Changing a nanobody's grip on a pyridoxamine 5'-phosphate oxidase domain

The site on this target poses a mixed chemical problem. Small, largely apolar footholds (Pro11, Gly15, Ala18, Ala103, Val106) lie among charges of both signs: Glu19, Asp45 and Asp46 on one side of the ledger, Arg20, Arg80, Arg107 and Arg109 on the other. A binder has to cover the greasy spots without leaving a charge unanswered or setting it against its own kind.

The target is the N-terminal domain of a pyridoxamine 5'-phosphate oxidase-like protein from the Terrabacteria group. The binder is a nanobody, which reaches the target mainly through three loops, CDR1, CDR2 and CDR3. Residues are numbered sequentially along each chain as shown.

Target sequence: MPGLSDVQRGPSFHGFLAERHLATLTLVRSDGRPHVTPVGFTWSDDEECARVITWSGSVKARMLAAGPLEAAICQVDGGRWLTIEGNAEVSGDPAACRSAVEAYAVRYRPPKDRGPDRRVITVTAARLLGSTGLLYGS

Starting binder: QVQLVESGGGLVQSGDSLRLSCTASGRTSGIVIMGWYRQAPGKRRELVADIQSSGRTYYADSVKGRFTISRDNTKDTVYLQMNSLKPEDTAVYYCNALDGYNLKKYWGKGTQVTVSS

Structures and binding effects here are all computed, not measured, and any of them could be wrong. Each variant is built on the current lead, the best design so far, and takes its place only if it is predicted to bind better.

Variant 1. The replacements are Val32 to Leu in CDR1 and Leu103 to Asp in CDR3. In the starting design, Val32 rests against the target's Pro11, His14 and Gly15, while Leu103 covers Thr42 and Val106. Introduce both and what you get is a large predicted decline in binding. Neither new side chain can be placed with confidence. The likelier culprit is Asp103, which would put a charge where an apolar side chain had been, though the pair was not separated. The lead is unchanged.

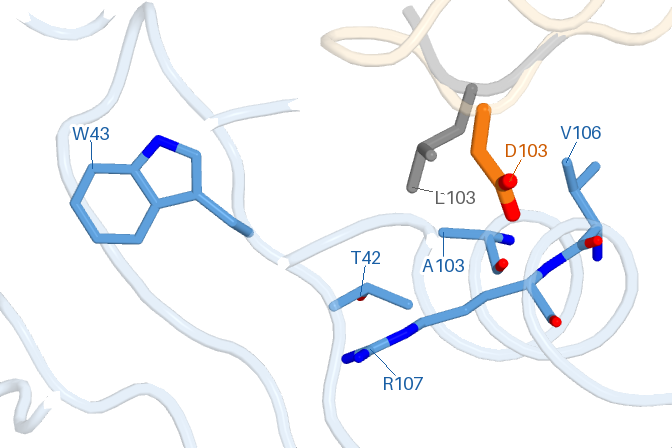
Leu103 to Asp, with the old side chain in gray, the new one in orange and target residues Thr42, Trp43, Ala103, Val106 and Arg107 in blue. In every panel, a dashed line is a polar contact in that particular model; the text counts only contacts that most of the models share.

Variant 2. Here Arg56 to Lys in CDR2 joins Tyr101 to Leu in CDR3. Arg56 forms salt bridges with the target's Glu19 and Asp77; Tyr101 lies on His14 and Asp45 and hydrogen-bonds to the backbone of Arg9. The Lys56/Leu101 form of the binder is predicted to grip the target less tightly. The pose moves, Lys56 only grazes Arg20 and His21, and Leu101 settles on Pro11 and His14. Binder Asp50 gains a salt bridge with Arg20, but that may not repay the polar contacts lost by the two replaced residues. The lead stays.

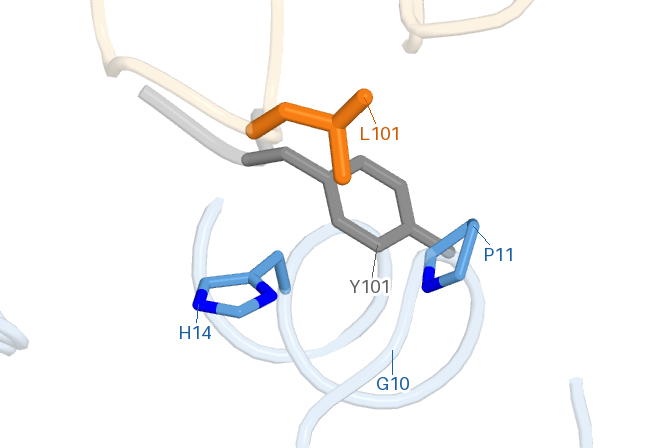
Tyr101 to Leu, near target residues Gly10, Pro11 and His14.

Variant 3. Ser54 to Thr in CDR2 is paired with Asn102 to Glu in CDR3. Ser54 lightly brushes the target's Ser12, and Asn102 has no lasting contact. Ser54 to Thr and Asn102 to Glu, when placed in the current lead, are predicted to shift binding favorably. Thr54 now rests against Pro11 and Ser12, perhaps because its extra methyl group offers more apolar surface. Glu102 still touches nothing steadily, so its share is unclear. This variant becomes the current lead.

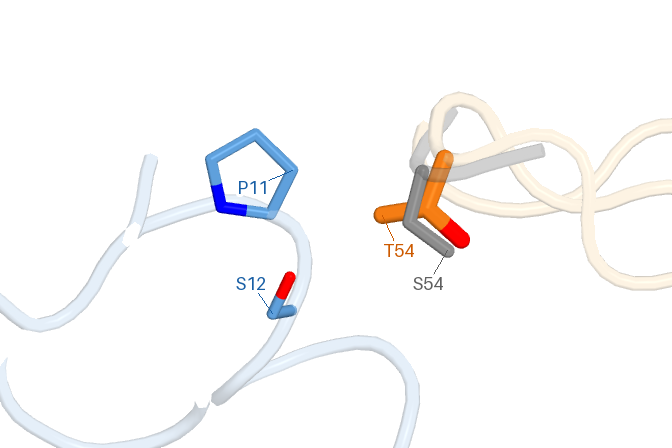
Ser54 to Thr, beside target residues Pro11 and Ser12.

Variant 4. Two CDR3 replacements come next: Asp99 to Tyr and Lys105 to Gln. Asp99 has no steady contact; Lys105 lies on the target's Val106 and hydrogen-bonds to its backbone. Introduce the pair and what you get is a predicted improvement in binding. Gln105 keeps its place on Val106 but loses the hydrogen bond, and Tyr99 still makes no steady contact. The pose also shifts, bringing binder Val32 onto Ala18. One possible reason is the removal of Lys105's positive charge, which sat near Arg20 in the starting design. This is the new lead.

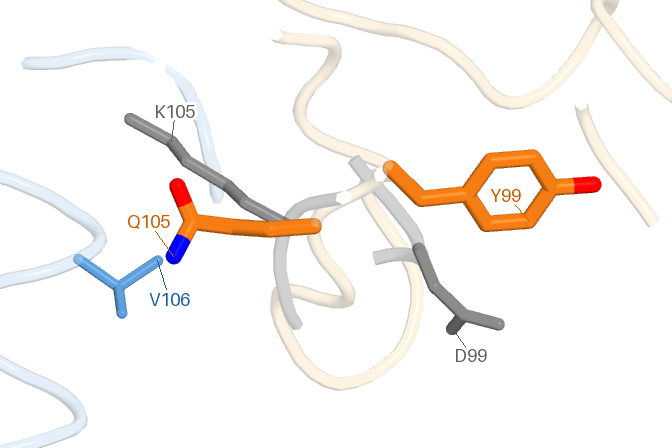
Lys105 to Gln and Asp99 to Tyr, with target residue Val106.

Variant 5. Tyr101 to Asn and Leu103 to Pro both fall in CDR3. In the current lead, Tyr101 lies on the target's His14 and Asp45 and hydrogen-bonds to Asp46, while Leu103 covers Ala18, Thr42 and Ala103. The Asn101/Pro103 form of the binder is predicted to grip the target much less tightly. Neither new residue has a dependable position in the model. Asn lacks tyrosine's aromatic ring, and proline could restrict the loop; either might contribute. The lead does not change.

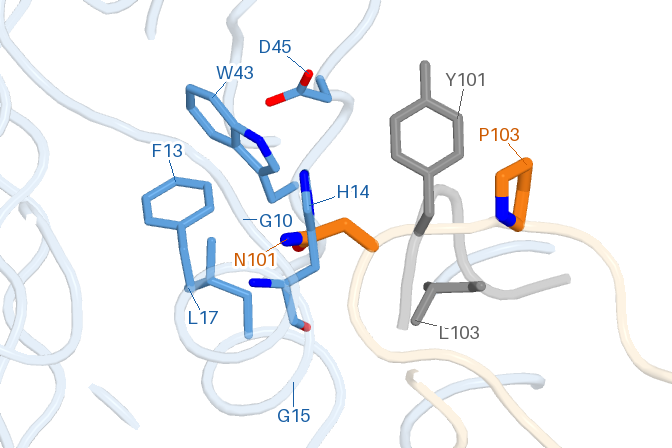
Leu103 to Pro and Tyr101 to Asn, with target residues Gly10, Phe13, His14, Gly15, Leu17, Trp43 and Asp45.

Variant 6. Tyr101 is replaced again, this time by Ser, together with Gln105 to Met. Tyr101 has the contacts just described, and Gln105 rests on the target's Val106. Tyr101 to Ser and Gln105 to Met, when placed in the current lead, are predicted to shift binding strongly in the unfavorable direction. Ser101 still meets Asp45 but loses His14 and the hydrogen bond to Asp46, while Met105 stays on Val106. The small serine probably cannot span the ground the tyrosine covered. The lead is kept.

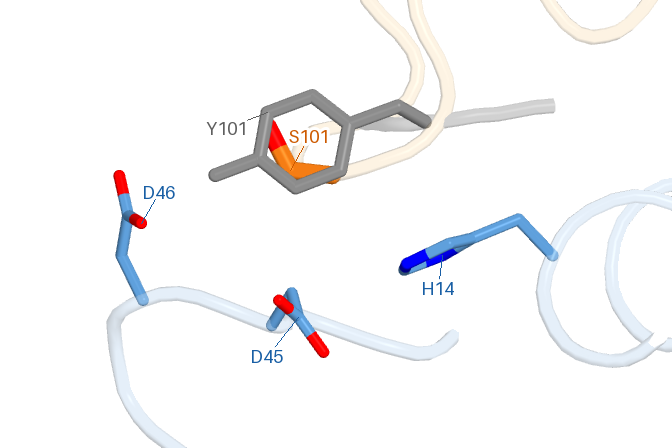
Tyr101 to Ser, near target residues His14, Asp45 and Asp46.

Variant 7. Tyr58 to Phe in CDR2 accompanies Glu102 to Pro in CDR3. Tyr58 makes only slight contact with the target's Arg20 and Arg109. Glu102, idle when it first arrived, now hydrogen-bonds to the backbone of Asp45 and Asp46, despite sitting near Asp46's like charge. Introduce both replacements and what you get is a large predicted decline in binding. Neither residue is placed reliably. Proline's side chain cannot make the hydrogen bonds that Glu102 made, which may be part of the cause. The lead holds.

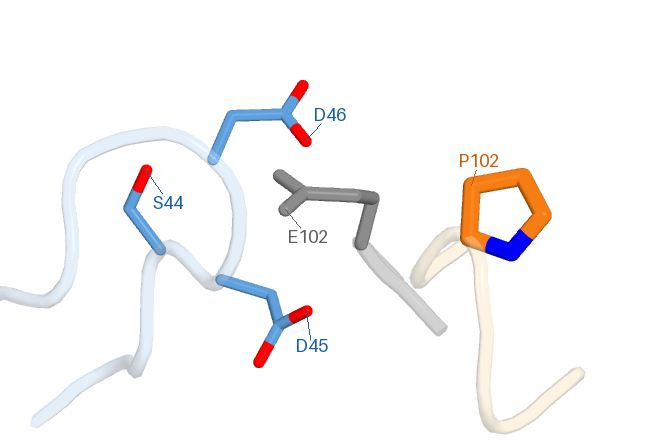
Glu102 to Pro, with target residues Ser44, Asp45 and Asp46.

Variant 8. Tyr58 now becomes Leu, and Gly100 in CDR3 becomes Asp. Tyr58 has the same slight contacts with Arg20 and Arg109, and Gly100 passes close to the target's His14 and Ala18 without pressing on them. The Leu58/Asp100 form of the binder is predicted to grip the target far less tightly. The model gives no trustworthy position for either side chain. Glycine has no side chain, so even a modest one may crowd this spot. The lead remains.

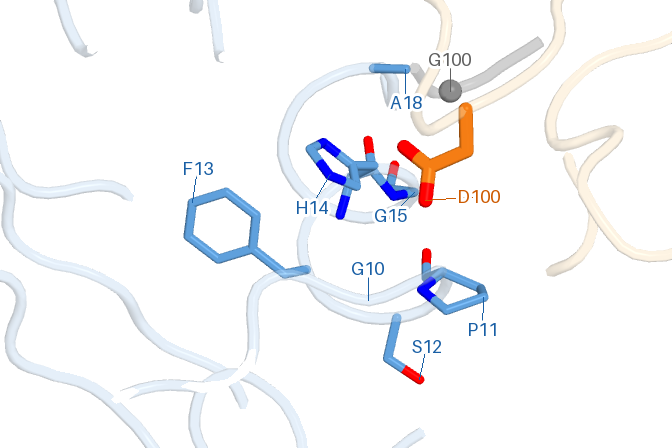
Gly100 to Asp, with target residues Gly10, Pro11, Ser12, Phe13, His14, Gly15 and Ala18.

Variant 9. Gly100 to Asp returns, now beside Arg56 to Thr in CDR2. In the current lead, Arg56 holds a salt bridge with the target's Asp77, and Gly100 skims His14 and Ala18. Arg56 to Thr and Gly100 to Asp, when placed in the lead, are predicted to shift binding strongly in the unfavorable direction. Again neither position is modeled with confidence. Threonine has no charge with which to answer Asp77, so a lost salt bridge may add to any trouble at position 100. The lead is unchanged.

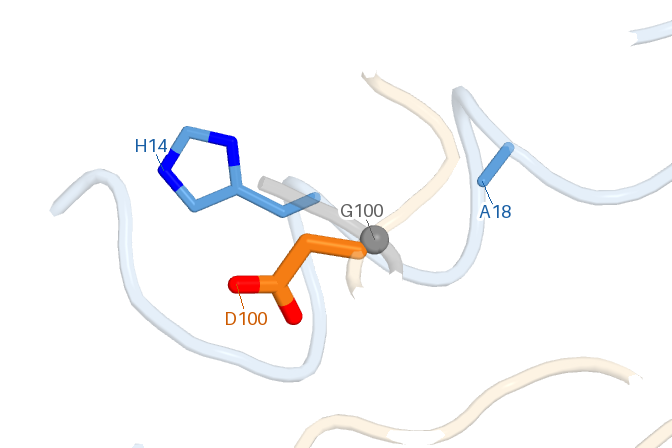
Gly100 to Asp, beside target residues His14 and Ala18.

Variant 10. Neighbors in CDR3 change together: Tyr101 to Asp and Glu102 to Leu. Tyr101 lies on the target's His14 and Asp45 and hydrogen-bonds to Asp46; Glu102 hydrogen-bonds to the backbone of Asp45 and Asp46. Introduce both and what you get is a large predicted decline in binding. Asp101 ends up near Asp46, while Leu102 turns to Thr42, Val106 and Arg107. Repulsion between the two aspartates is a plausible cause, alongside the lost hydrogen bonds. The lead stays in place.

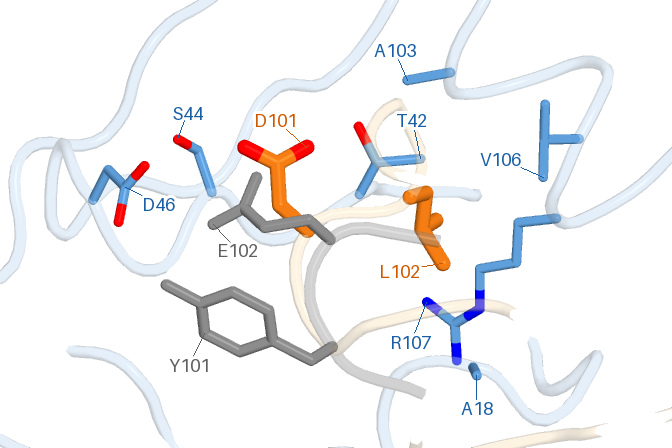
Glu102 to Leu and Tyr101 to Asp, with target residues Ala18, Thr42, Ser44, Asp46, Ala103, Val106 and Arg107.

Variant 11. Ile33 to Val in CDR1 is combined with Gly100 to Leu in CDR3. Ile33 makes faint contact with the target's Ala18 and Arg20, and Gly100 with His14 and Ala18. The Val33/Leu100 form of the binder is predicted to grip the target much less tightly. No firm placement emerges for either residue. Ile to Val is a small trim, so the bulk added at position 100 looks the more likely problem, though the two were not tested apart. The lead carries on.

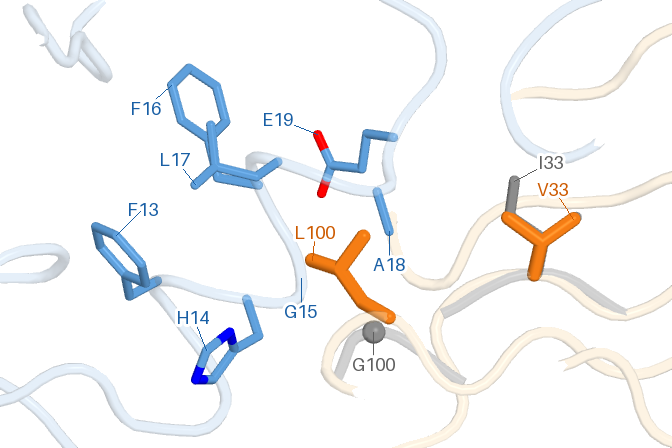
Gly100 to Leu and Ile33 to Val, with target residues Phe13, His14, Gly15, Phe16, Leu17, Ala18 and Glu19.

Variant 12. Asp50 to Ile in CDR2 is joined by Tyr101 to Trp. Asp50 forms a salt bridge with the target's Arg20, and Tyr101 keeps its contacts with His14, Asp45 and Asp46. Asp50 to Ile and Tyr101 to Trp, when placed in the current lead, are predicted to shift binding strongly in the unfavorable direction. Both new side chains lack a reliable pose. Isoleucine cannot pair with Arg20, which may matter here; whether tryptophan also does harm cannot be told. The lead is retained.

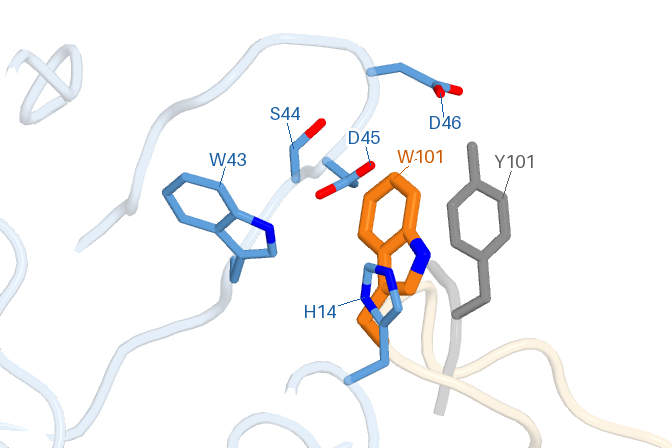
Tyr101 to Trp, with target residues His14, Trp43, Ser44, Asp45 and Asp46.

Variant 13. Tyr101 to His is paired with Leu103 to Glu. Tyr101 again starts on the target's His14 and Asp45 with its hydrogen bond to Asp46, and Leu103 on Ala18, Thr42 and Ala103. Introduce both and what you get is a large predicted decline in binding. The model is unsure where either residue goes. A charged glutamate is a poor substitute for leucine beside two alanines, which may be the main fault, but His101 is not cleared by this result. The lead is the same as before.

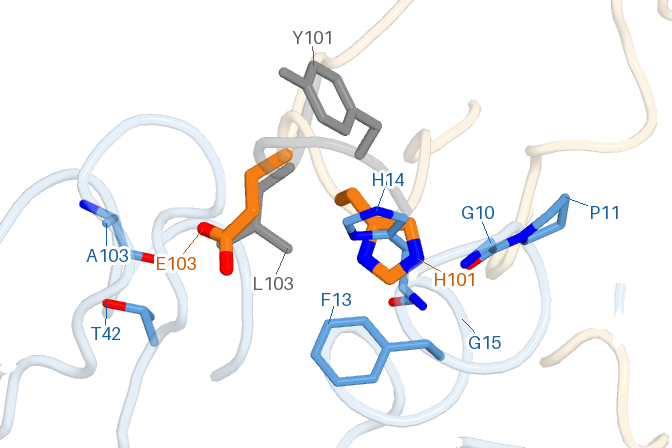
Leu103 to Glu and Tyr101 to His, with target residues Gly10, Pro11, Phe13, His14, Gly15, Thr42 and Ala103.

Variant 14. Both replacements are in CDR1: Ser29 to Phe and Ile33 to Arg. Ser29 has no steady contact, and Ile33 only lightly meets the target's Ala18 and Arg20. The Phe29/Arg33 form of the binder is predicted to grip the target far more tightly. Phe29 now rests on Pro11. Arg33 hydrogen-bonds to the backbone of Val106 and Arg107 and lies along Arg20, despite their like charges. Those new contacts probably outweigh the repulsion, but the gain belongs to the pair. This variant becomes the current lead.

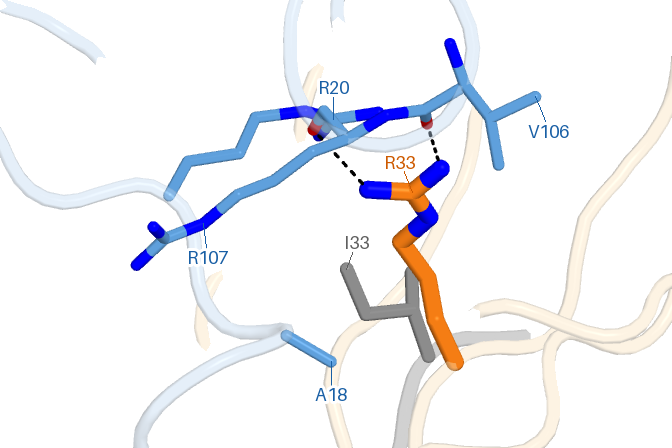
Ile33 to Arg, with target residues Ala18, Arg20, Val106 and Arg107.

Variant 15. CDR1 changes again, with Phe29 to Tyr and Val32 to Pro. Phe29 rests on the target's Pro11 and Val32 on Gly15. Phe29 to Tyr and Val32 to Pro, when placed in the current lead, are predicted to shift binding strongly in the unfavorable direction. Yet Tyr29 stays on Pro11, and Pro32 touches both Gly15 and Ala18. Elsewhere Arg33 slips off Arg20 and Glu102 loses a hydrogen bond to Ser44. These contacts do not fully account for so large a drop; proline's rigidity in the loop is one possibility. The lead stands.

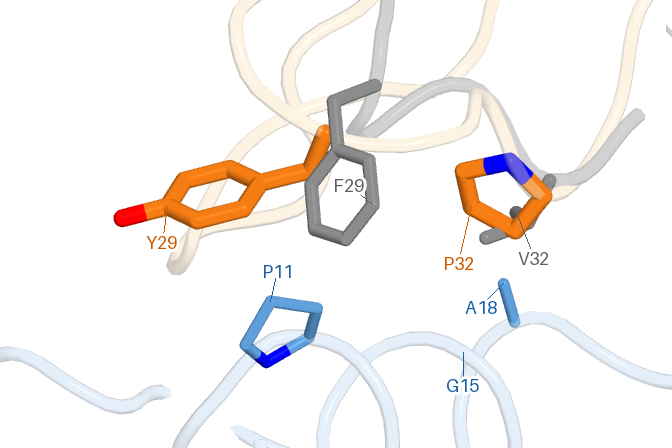
Val32 to Pro and Phe29 to Tyr, with target residues Pro11, Gly15 and Ala18.

Variant 16. Tyr58 to Ile in CDR2 is tried with Tyr101 to His in CDR3. Tyr58 still has only slight contact with the target's Arg20 and Arg109, while Tyr101 lies on His14 and Asp45 and hydrogen-bonds to Asp46. Introduce both and what you get is essentially no predicted shift in binding. Ile58 settles on Arg20. His101 keeps His14 and Asp45 but loses the hydrogen bond to Asp46. Histidine is also aromatic and polar, which may be why it can stand in here. With no gain, the lead is not replaced.

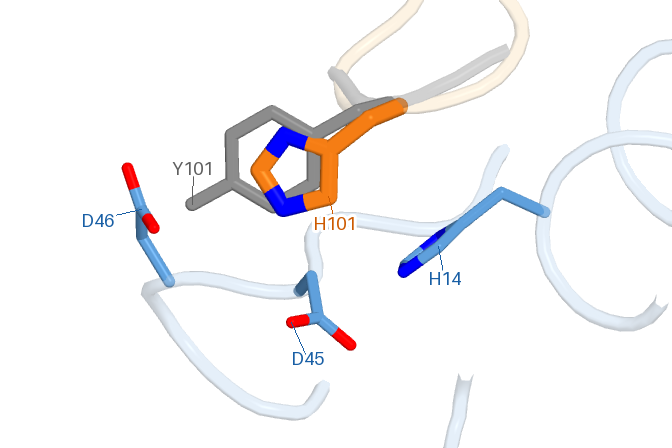
Tyr101 to His, with target residues His14, Asp45 and Asp46.

The best design overall is therefore the Phe29/Arg33 variant, which also carries Thr54, Tyr99, Glu102 and Gln105. It is predicted to bind far better than the starting binder.

Final binder: QVQLVESGGGLVQSGDSLRLSCTASGRTFGIVRMGWYRQAPGKRRELVADIQSTGRTYYADSVKGRFTISRDNTKDTVYLQMNSLKPEDTAVYYCNALYGYELKQYWGKGTQVTVSS

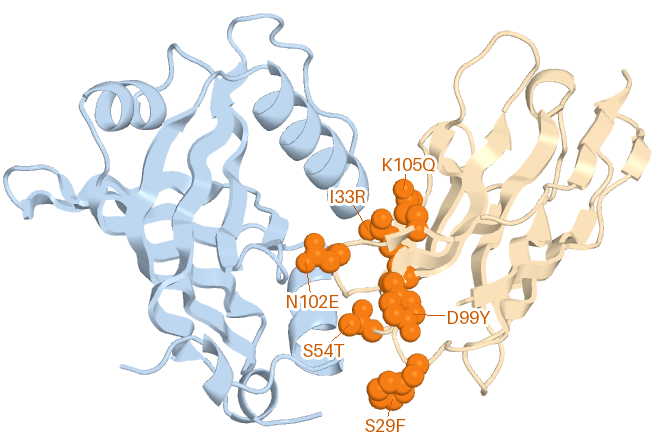
The whole final complex, with the target in pale blue, the binder in pale orange and the side chains that differ from the start as orange spheres.

What does this target want from a binder? In CDR3, the predictions favor an apolar side chain at position 103, where leucine covers Ala18, Thr42 and Ala103; Asp, Glu and Pro all came with large declines, always in company. Position 101 seems to want a ring with some polar character, to lie on His14 and Asp45. Tyrosine serves well and histidine can match it, while Leu, Asn, Ser and Asp all came with losses. Tryptophan remains unresolved. Glutamate suits position 102, where it reaches the backbone of Asp45 and Asp46, and glycine looks best left alone at position 100.

In CDR1, the predictions favor an aromatic residue at position 29 against Pro11 and arginine at position 33, reaching the backbone of Val106 and Arg107, though these two were only tested together. Valine at position 32 is the safe choice. In CDR2, Asp50 answers Arg20, and threonine at position 54 adds modest contact. Position 58 looks tolerant, since isoleucine did no evident harm.

The things to avoid are acidic side chains at positions 101 and 103, bulk at position 100 and proline at the CDR1 and CDR3 contact positions tried here. Most of these warnings come from paired replacements, so they are best treated as strong hints, to be tested one change at a time.